Mutating an antibody Fv against a HicA family toxin

The target is a bacterial toxin of the HicA family, part of a type II toxin-antitoxin system. The site addressed by the antibody is a largely helical surface near its C-terminus, together with neighboring loops and a few residues from the N-terminal region.

Target sequence: MQRLPIVDWKDAVRVFEKVGWRHDRTKGSHYIMIKPDKPGLLSVPMHSPLKRGTLRKLINQAGLSVDEFLCLLRHDP

Starting antibody: VH: QVQLVQSGAEVKKPGASVKVSCKASGYGSTTFPIHWVRQAPGQGLEWMGYILLRLGYTKYNEKFKGKATMTSDTSASTAYMELSSLRSDDTAVYYCARVASPYNLALGYWGQGTTVTVSS VL: DIVMTQSPSTLSASVGDRVTITCKASQSDSDKLAWYQQKPGKAPKLLISDASTLQSGVPSRFSGSGSGTEFTLTISSLQPDDFATYFCQQDKRLHYTFGQGTKLEIK

Structure prediction before any mutation:
């Protein structure tokens, strides 16, 4: 099982945008994202860095494997 | 055990197209990127781009945009690369390759290569 | 794009020799340099990742070093199985770039 690295919330948002999630609104300290044709929301805490458990939950909710997320994180500026 | 098996050699005329397949098996067969690398006769290796099979997400070397189209069939664990408007200088061996891990993006696993020959 | 330049282009050596191949990058953007071995008619084989990390199953006579813009692959005691072409490659997040190759020939 791959260990999740330290990830800034803005970098996580960029990965989620690549796979079709978009900003819906900002609610308090959370960046809320939606994806067309998918039920549910991503609620990204605007923390630097994201807690590992929170990041793992967001990755799964976004429909990504950890491996896919990490590859997308590393392959884009 | 990770394995990449490519389709057989192709001989084409200029102006035609060809579609090369790469079937991945083993751990990460649908979640790790599959890269395409070409090697013209007597030449070095040239990176063409990659695809994430399950997502269909692609990234191309700009040189090959318009020439190469990468697609996938996740249910068959297979990546495809189509080359269009073939010219004689597209003659090469085309490899698919997979990164070793998400933390090691070196190309740790390689297909056997597919020779595409374009001749008049 | 990063240009990867290998030297020498061809190297003649004998079994038992210590050989060194150099790879220079045009930019110091990554220490994620890999070395590959390729024999005629075969796919490349990954030997070294991250400049110095030896891959599983690769003989310990192979080693890599360097950082920034200059990297080396060393074979401490050349064996008959080592006669091949060697490529360096940076796996920078935007673009993969290979060196032009070094052919290691029997003397």
């Amino acid at each position: 099982m791959q260990r999740l690295p330290i990830v800034d919330w803005k970098d996580a948002v960029r990965v989620f945008e690549k796979v079709g999630w978009r900003h819906d609104r900002t609610k308090g300290s959370h960046y809320i994202m939606i994806k067309p044709d998918k039920p549910g929301l991503l609620s990204v805490p605007m923390h630097s860095p994201l807690k590992r458990g929170t990041l793992r939950k967001l990755i799964n909710q976004a429909g990504l494997s950890v491996d896919e997320f990490l590859c997308l994180l590393r392959h884009d500026p | 055990q990770v394995q990449l098996v490519q389709s057989g050699a192709e001989v084409k005329k200029p102006g035609a197209s060809v579609k090369v397949s790469c079937k991945a098996s083993g751990y990460g067969s649908t979640t790790f990127p599959i890269h395409w690398v070409r090697q013209a006769p007597g030449q070095g290796l040239e990176w063409m781009g990659y695809i994430l099979l399950r997502l269909g997400y692609t990234k191309y070397n700009e040189k090959f945009k318009g020439k190469a189209t990468m697609t996938s069939d996740t249910s068959a664990s297979t990546a495809y690369m189509e080359l269009s408007s073939l010219r004689s200088d597209d003659t090469a061996v085309y490899y698919c390759a997979r990164v070793a891990s998400p933390y090691n993006l070196a190309l740790g696993y390689w297909g056997q290569g597919t020779t595409v020959t374009v001749s008049s | 794009d990063i240009v990867m330049t290998q030297s020498p282009s061809t190297l003649s050596a004998s079994v038992g020799d210590r050989v060194t191949i150099t790879c220079k990058a045009s930019q110091s953007d990554s220490d994620k340099l890999a070395w590959y071995q390729q024999k005629p008619g075969k796919a490349p084989k990954l030997l070294i990742s991250d400049a110095s990390t030896l891959q599983s199953g690769v003989p310990s006579r192979f080693s890599g070093s360097g950082s920034g813009t200059e990297f080396t692959l060393t074979i401490s005691s050349l064996q008959p199985d080592d006669f091949a072409t060697y490529f360096c490659q940076q796996d920078k997040r935007l673009h993969y770039t290979f060196g032009q190759g070094t052919k290691l020939e029997i003397k």

Residues are numbered sequentially along each chain, rather than by an antibody convention. Every structure and outcome here comes from computation, and none has been measured.

In the starting model, heavy-chain CDR-H1 and CDR-H2 cover the target's acidic D67 and E68 and its nonpolar L64, C71 and L72. CDR-H3 reaches target Q2, L70 and R74, while the light chain lies near target R74 and H75. Each mutation is made in the working design, meaning the best so far, and is judged against it.

Heavy-chain Y103→F, in CDR-H3, is predicted to be harmless. The tyrosine rests against target Q2 and L70 and hydrogen-bonds to the backbone of R3, whereas phenylalanine keeps only the L70 contact. The ring alone appears sufficient here, but with nothing gained, tyrosine stays.

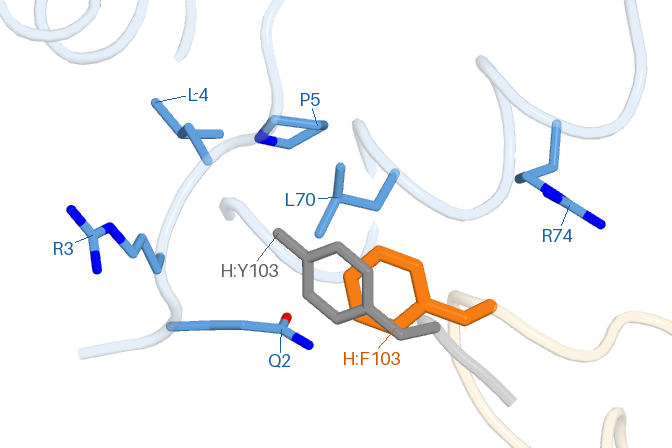
Heavy-chain Y103→F, with the old side chain in gray, the new one in orange and target residues including Q2, R3 and L70 in blue. Throughout, dashed lines are the polar contacts of just the one model drawn; the text follows the consensus of the predictions, so the two can differ.

With heavy-chain R54→Q, in CDR-H2, the antibody is predicted to bind more weakly. Arginine forms a salt bridge with target E68 and a hydrogen bond to the backbone of G63, while glutamine cannot be placed reliably. A shorter, uncharged side chain probably serves this acidic patch less well. Arginine is retained.

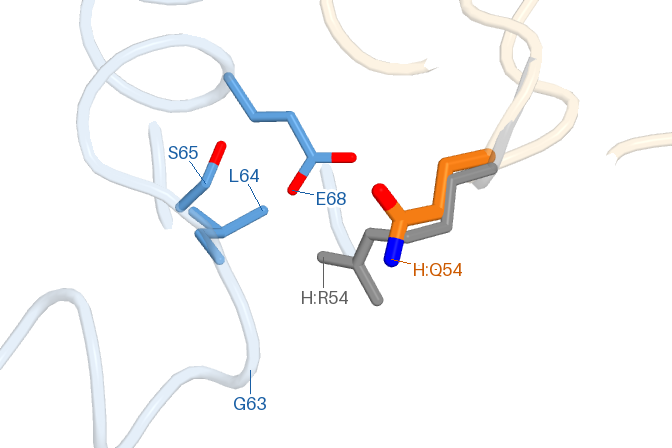
Heavy-chain R54→Q beside target G63, L64, S65 and E68.

Heavy-chain L105→G, in CDR-H3, is predicted to be helpful. Leucine lies against target R74 and H75, but glycine only grazes R74, and heavy-chain P102 also loses contact with target D67. Lost contacts do not explain a gain, though removing the side chain may relieve crowding or let the loop bend more freely. This variant becomes the working design.

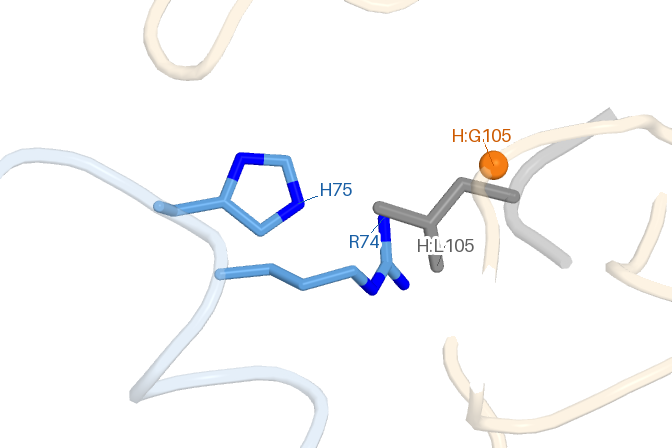
Heavy-chain L105→G next to target R74 and H75.

Predicted binding is about the same after heavy-chain Y57→F, in CDR-H2. In the working design the tyrosine touches target K18 and L72, and phenylalanine touches L72 alone. The hydroxyl and the K18 contact seem to contribute little. The mutation is not carried forward.

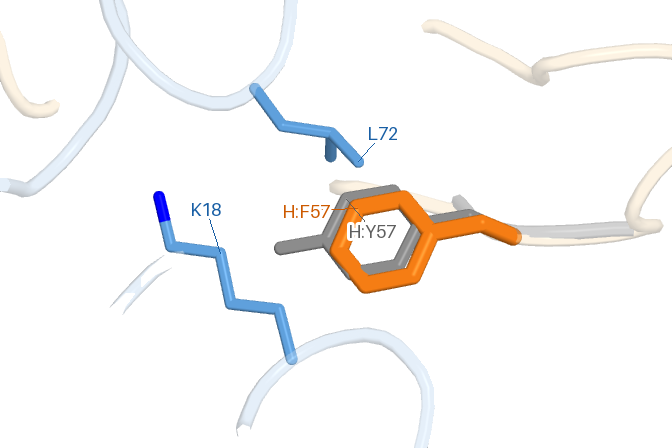
Heavy-chain Y57→F with target K18 and L72.

At the same position, heavy-chain Y57→M is also predicted to be harmless. Methionine likewise keeps target L72 and gives up K18, while light-chain R93 gains a salt bridge with target D76. A flexible nonpolar side chain can apparently cover the leucine about as well as a ring does. The working design keeps tyrosine.

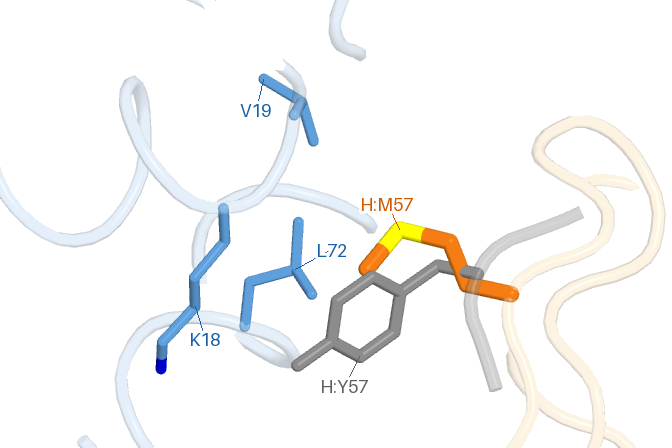
Heavy-chain Y57→M near target K18, V19 and L72.

Heavy-chain P102→V, in CDR-H3, makes little difference to predicted binding. Valine preserves proline's contacts with target Q2 and L70 and adds one with D67. The two residues are similar in size, which suggests that a compact side chain is enough without proline's rigid ring. Proline remains.

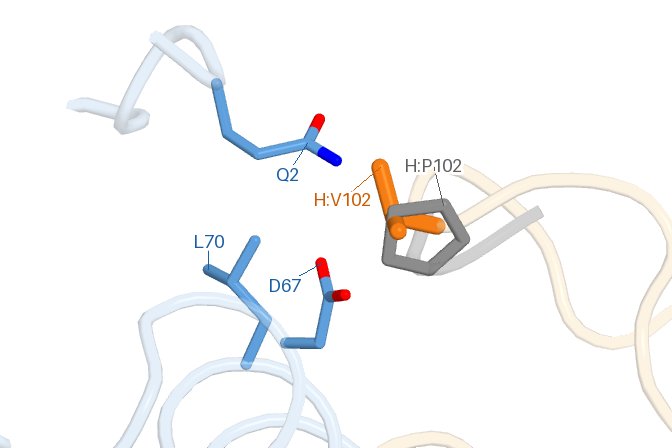
Heavy-chain P102→V among target Q2, D67 and L70.

The design carrying light-chain D29→I, in CDR-L1, is predicted to bind more tightly. Neither residue makes a consistent contact with the target. Elsewhere, heavy-chain T31 now meets target S65, and light-chain L94 meets target H75. The effect seems indirect: a hydrophobic residue at this point in CDR-L1 often anchors the loop, although the contacts cannot establish that here. Isoleucine joins the working design.

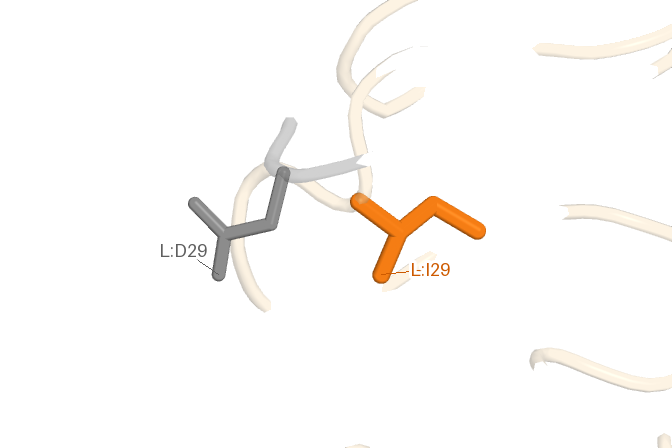
Light-chain D29→I, with no target residue close enough to be drawn.

Light-chain Y96→W, in CDR-L3, is predicted to be neutral. Tryptophan still leans on target H75 but lacks tyrosine's hydrogen bond to it. Contact with target C71 shifts from heavy-chain Y50 and L52 to heavy-chain F32, and heavy-chain T31 leaves target S65. The interface seems to accommodate the larger ring without benefit, so tyrosine stays.

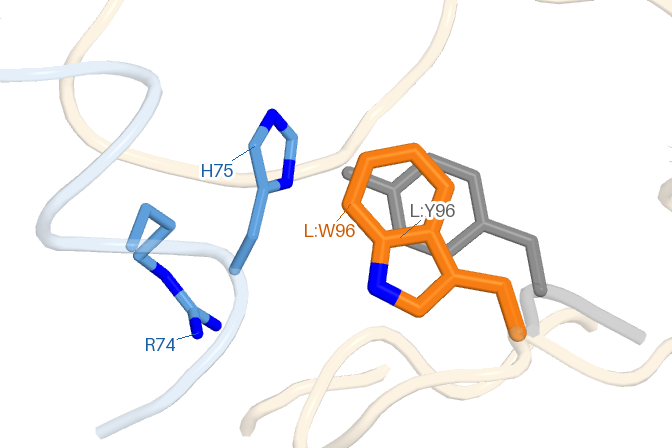
Light-chain Y96→W beside target R74 and H75.

Little change in binding is predicted for light-chain L94→N, in the same loop. Leucine touches only target H75, whereas asparagine touches R74 and H75 and hydrogen-bonds to R74 and the backbone of C71. However, light-chain Y96 loses its hydrogen bond to target H75. That loss and the cost of drawing a polar group out of water may offset the gains. Leucine is kept.

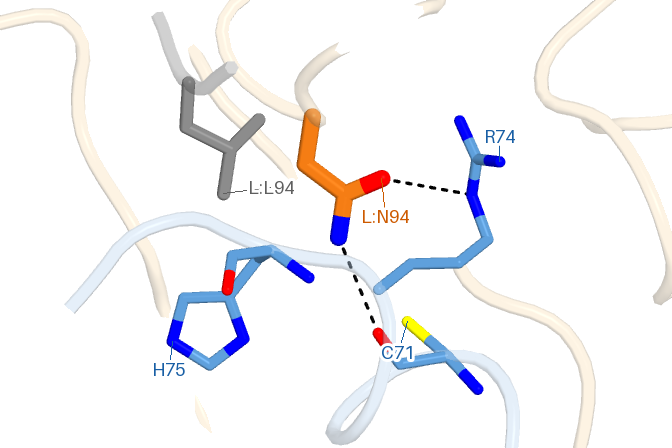
Light-chain L94→N with target C71, R74 and H75.

Heavy-chain T31→S, in CDR-H1, is predicted to be harmful. Threonine sits against target S65 and E68, while serine merely brushes S65, D67 and E68. Both have a hydroxyl, so the likely cause is the missing methyl group, which leaves serine too small to fill the space. The mutation is dropped.

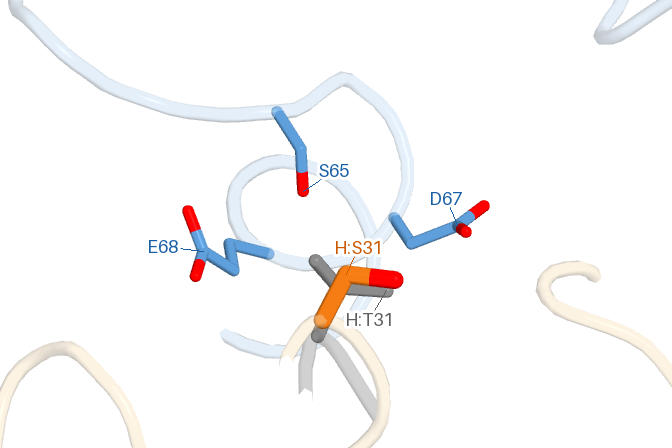
Heavy-chain T31→S near target S65, D67 and E68.

With light-chain R93→N, in CDR-L3, predicted binding holds level. Arginine has no persistent target contact in the current working design, and asparagine makes none either. Light-chain Y96 gains a hydrogen bond to target R74, with no evident benefit. The positive charge appears dispensable, but the working design is unchanged.

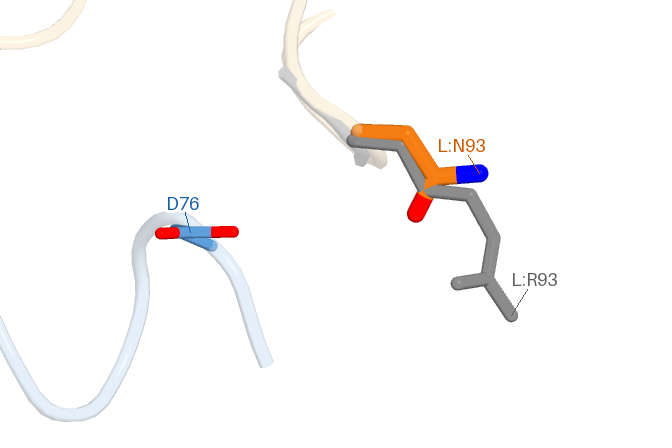
Light-chain R93→N with target D76.

Heavy-chain L55→H, in CDR-H2, is predicted to be harmless. Leucine contacts target L64 and E68; histidine contacts V19 and L64 and hydrogen-bonds to the backbone of G63. Nearby, target C71 exchanges heavy-chain Y50 and L52 for heavy-chain F32, and heavy-chain L52 reaches target E68. This looks like an even trade on a partly polar surface, and leucine stays.

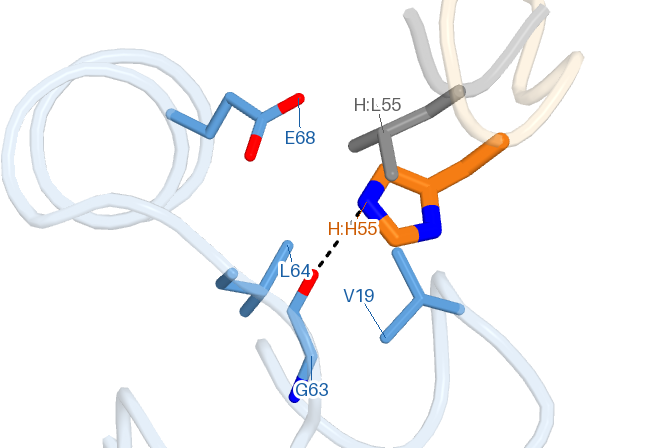
Heavy-chain L55→H among target V19, G63, L64 and E68.

The design with light-chain K92→G, in CDR-L3, is expected to bind about as well as the working design. Neither residue engages the target consistently, although the backbone of heavy-chain P102 loses a hydrogen bond to target R74. The lysine side chain seems to matter little. Glycine is not adopted.

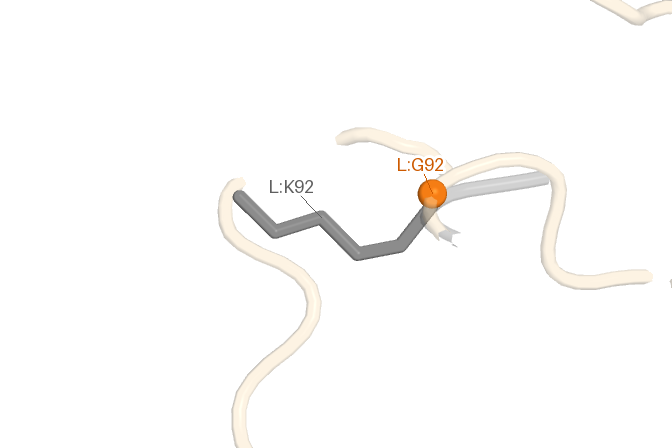
Light-chain K92→G, with no target residue near enough to appear.

Heavy-chain N104→M, in CDR-H3, is predicted to be neutral. Asparagine only skims target R74, and methionine has no lasting contact. Target R74 gains a salt bridge with light-chain D91 and hydrogen bonds to the backbones of that residue and heavy-chain Y103, but loses its bond to the heavy-chain P102 backbone. Heavy-chain Y103 also loses its hydrogen bonds to target Q2 and the R3 backbone. These changes plausibly cancel, and asparagine remains.

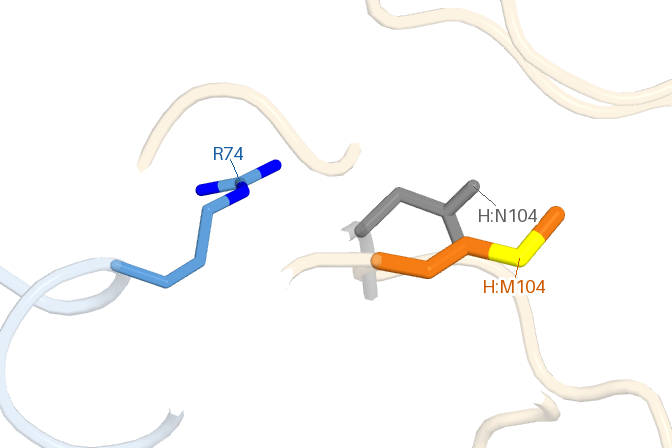
Heavy-chain N104→M next to target R74.

Heavy-chain T31→R leaves predicted binding essentially unchanged. Arginine keeps the contact with target S65 and exchanges the one with E68 for a salt bridge with D67, while heavy-chain Y50 and L52 come away from target C71. Unlike serine, arginine still engages this patch firmly, which may be why it is tolerated. Threonine is retained.

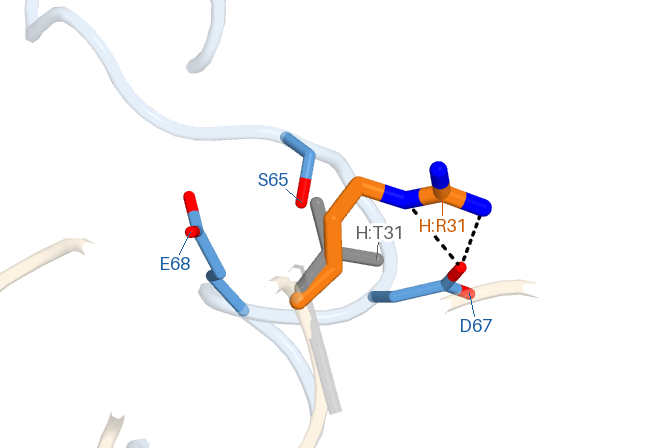
Heavy-chain T31→R beside target S65, D67 and E68.

Light-chain R93→K is predicted to be harmless. Lysine, like arginine, forms no stable contact with the target, and elsewhere heavy-chain Y103 no longer rests on target R3. Together with the asparagine result, this suggests a position that accepts varied polar residues. Arginine stays.

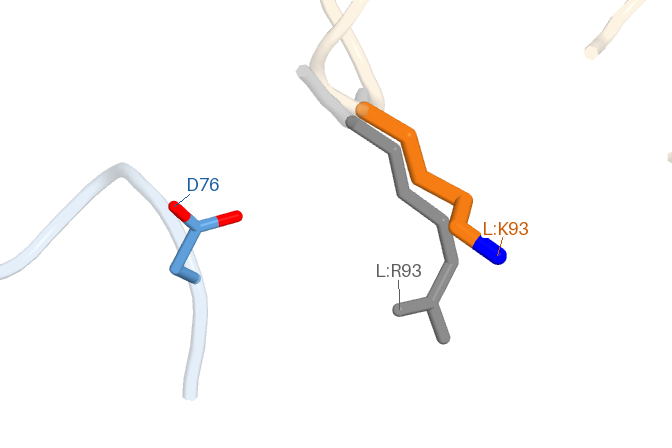
Light-chain R93→K with target D76.

After heavy-chain P102→Y, the antibody is predicted to bind more weakly. Proline touches target Q2 and L70, and its backbone hydrogen-bonds to R74. Tyrosine adds contacts with target D67 and C71 and a hydrogen bond to the D67 backbone, while its own backbone bonds to H75 instead. Its neighbor, heavy-chain Y103, loses a hydrogen bond to target Q2 and contacts with R3 and L70. Since valine is tolerated, the likely problem is bulk that displaces this neighbor. Proline is kept.

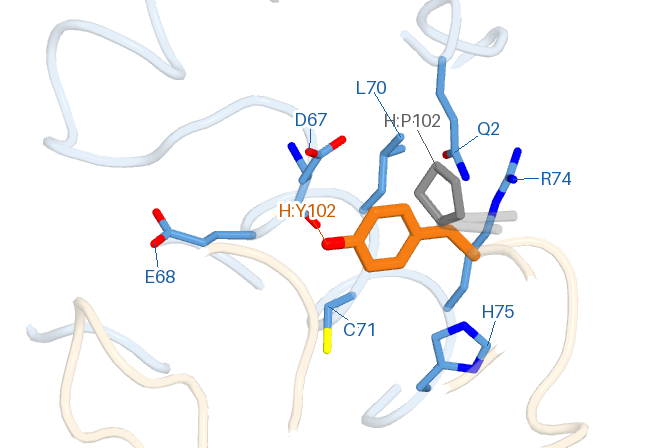
Heavy-chain P102→Y among target residues including Q2, D67, L70, C71 and H75.

Heavy-chain A100→I, in CDR-H3, is predicted to be helpful. Neither residue holds a contact with the target, but contacts further along the loop change. Heavy-chain Y103 gains target P5 and L73, and heavy-chain P102 gains target D67 while losing Q2 and its backbone hydrogen bond to R74. Heavy-chain T31 loses target S65. Isoleucine may brace the loop so that the tyrosine ring meets more nonpolar surface. The mutation is carried forward.

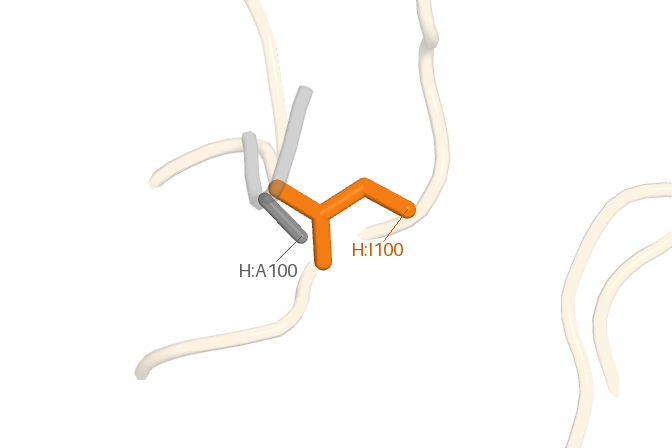
Heavy-chain A100→I, with no target residue close enough to be shown.

The best design overall combines heavy-chain A100→I and L105→G with light-chain D29→I. It is predicted to bind far more tightly than the starting antibody, and its interface is modelled with confidence.

Final antibody: VH: QVQLVQSGAEVKKPGASVKVSCKASGYGSTTFPIHWVRQAPGQGLEWMGYILLRLGYTKYNEKFKGKATMTSDTSASTAYMELSSLRSDDTAVYYCARVISPYNGALGYWGQGTTVTVSS VL: DIVMTQSPSTLSASVGDRVTITCKASQSISDKLAWYQQKPGKAPKLLISDASTLQSGVPSRFSGSGSGTEFTLTISSLQPDDFATYFCQQDKRLHYTFGQGTKLEIK

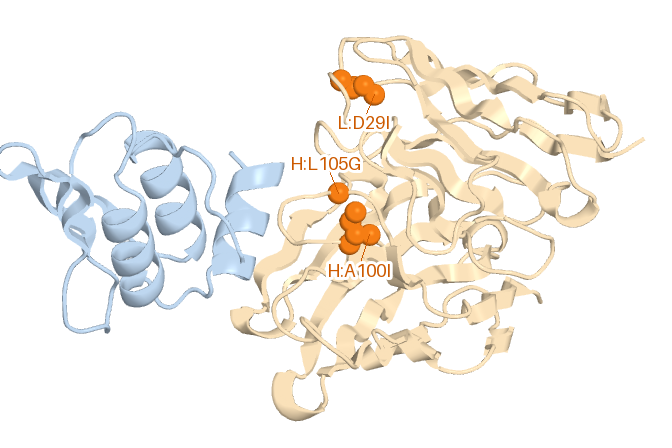
The final complex, with the target in pale blue, the antibody in pale orange and the side chains that differ from the start as orange spheres.

Against the target's acidic patch, the predictions favor arginine at heavy-chain 54, pairing with target E68 and bonding to the G63 backbone. Heavy-chain 31 appears to need enough size to meet the same patch, as threonine and arginine have. Along the helix, heavy-chain P33, Y50, L52 and Y57 cover target C71 and L72, and position 57 also accepts phenylalanine or methionine. In CDR-H3, a compact residue at heavy-chain 102 goes with an aromatic ring at 103, which in the final model lies against target P5, L70, L73 and R74.

The target's C-terminal end takes polar partners in that model. Target R74 pairs with light-chain D91 and bonds to backbone groups of both chains, target H75 bonds to light-chain Y96, and target D76 meets heavy-chain Y57 and K59. Extra polar contacts in this region do not by themselves improve predicted binding.

The predicted gains come from residues that make little or no contact themselves and probably shape the loops: glycine at heavy-chain 105, and isoleucine at heavy-chain 100 and light-chain 29. The predictions favor keeping these while avoiding, in the heavy chain, an uncharged glutamine at 54, a small serine at 31, a bulky tyrosine at 102 and a leucine at 105.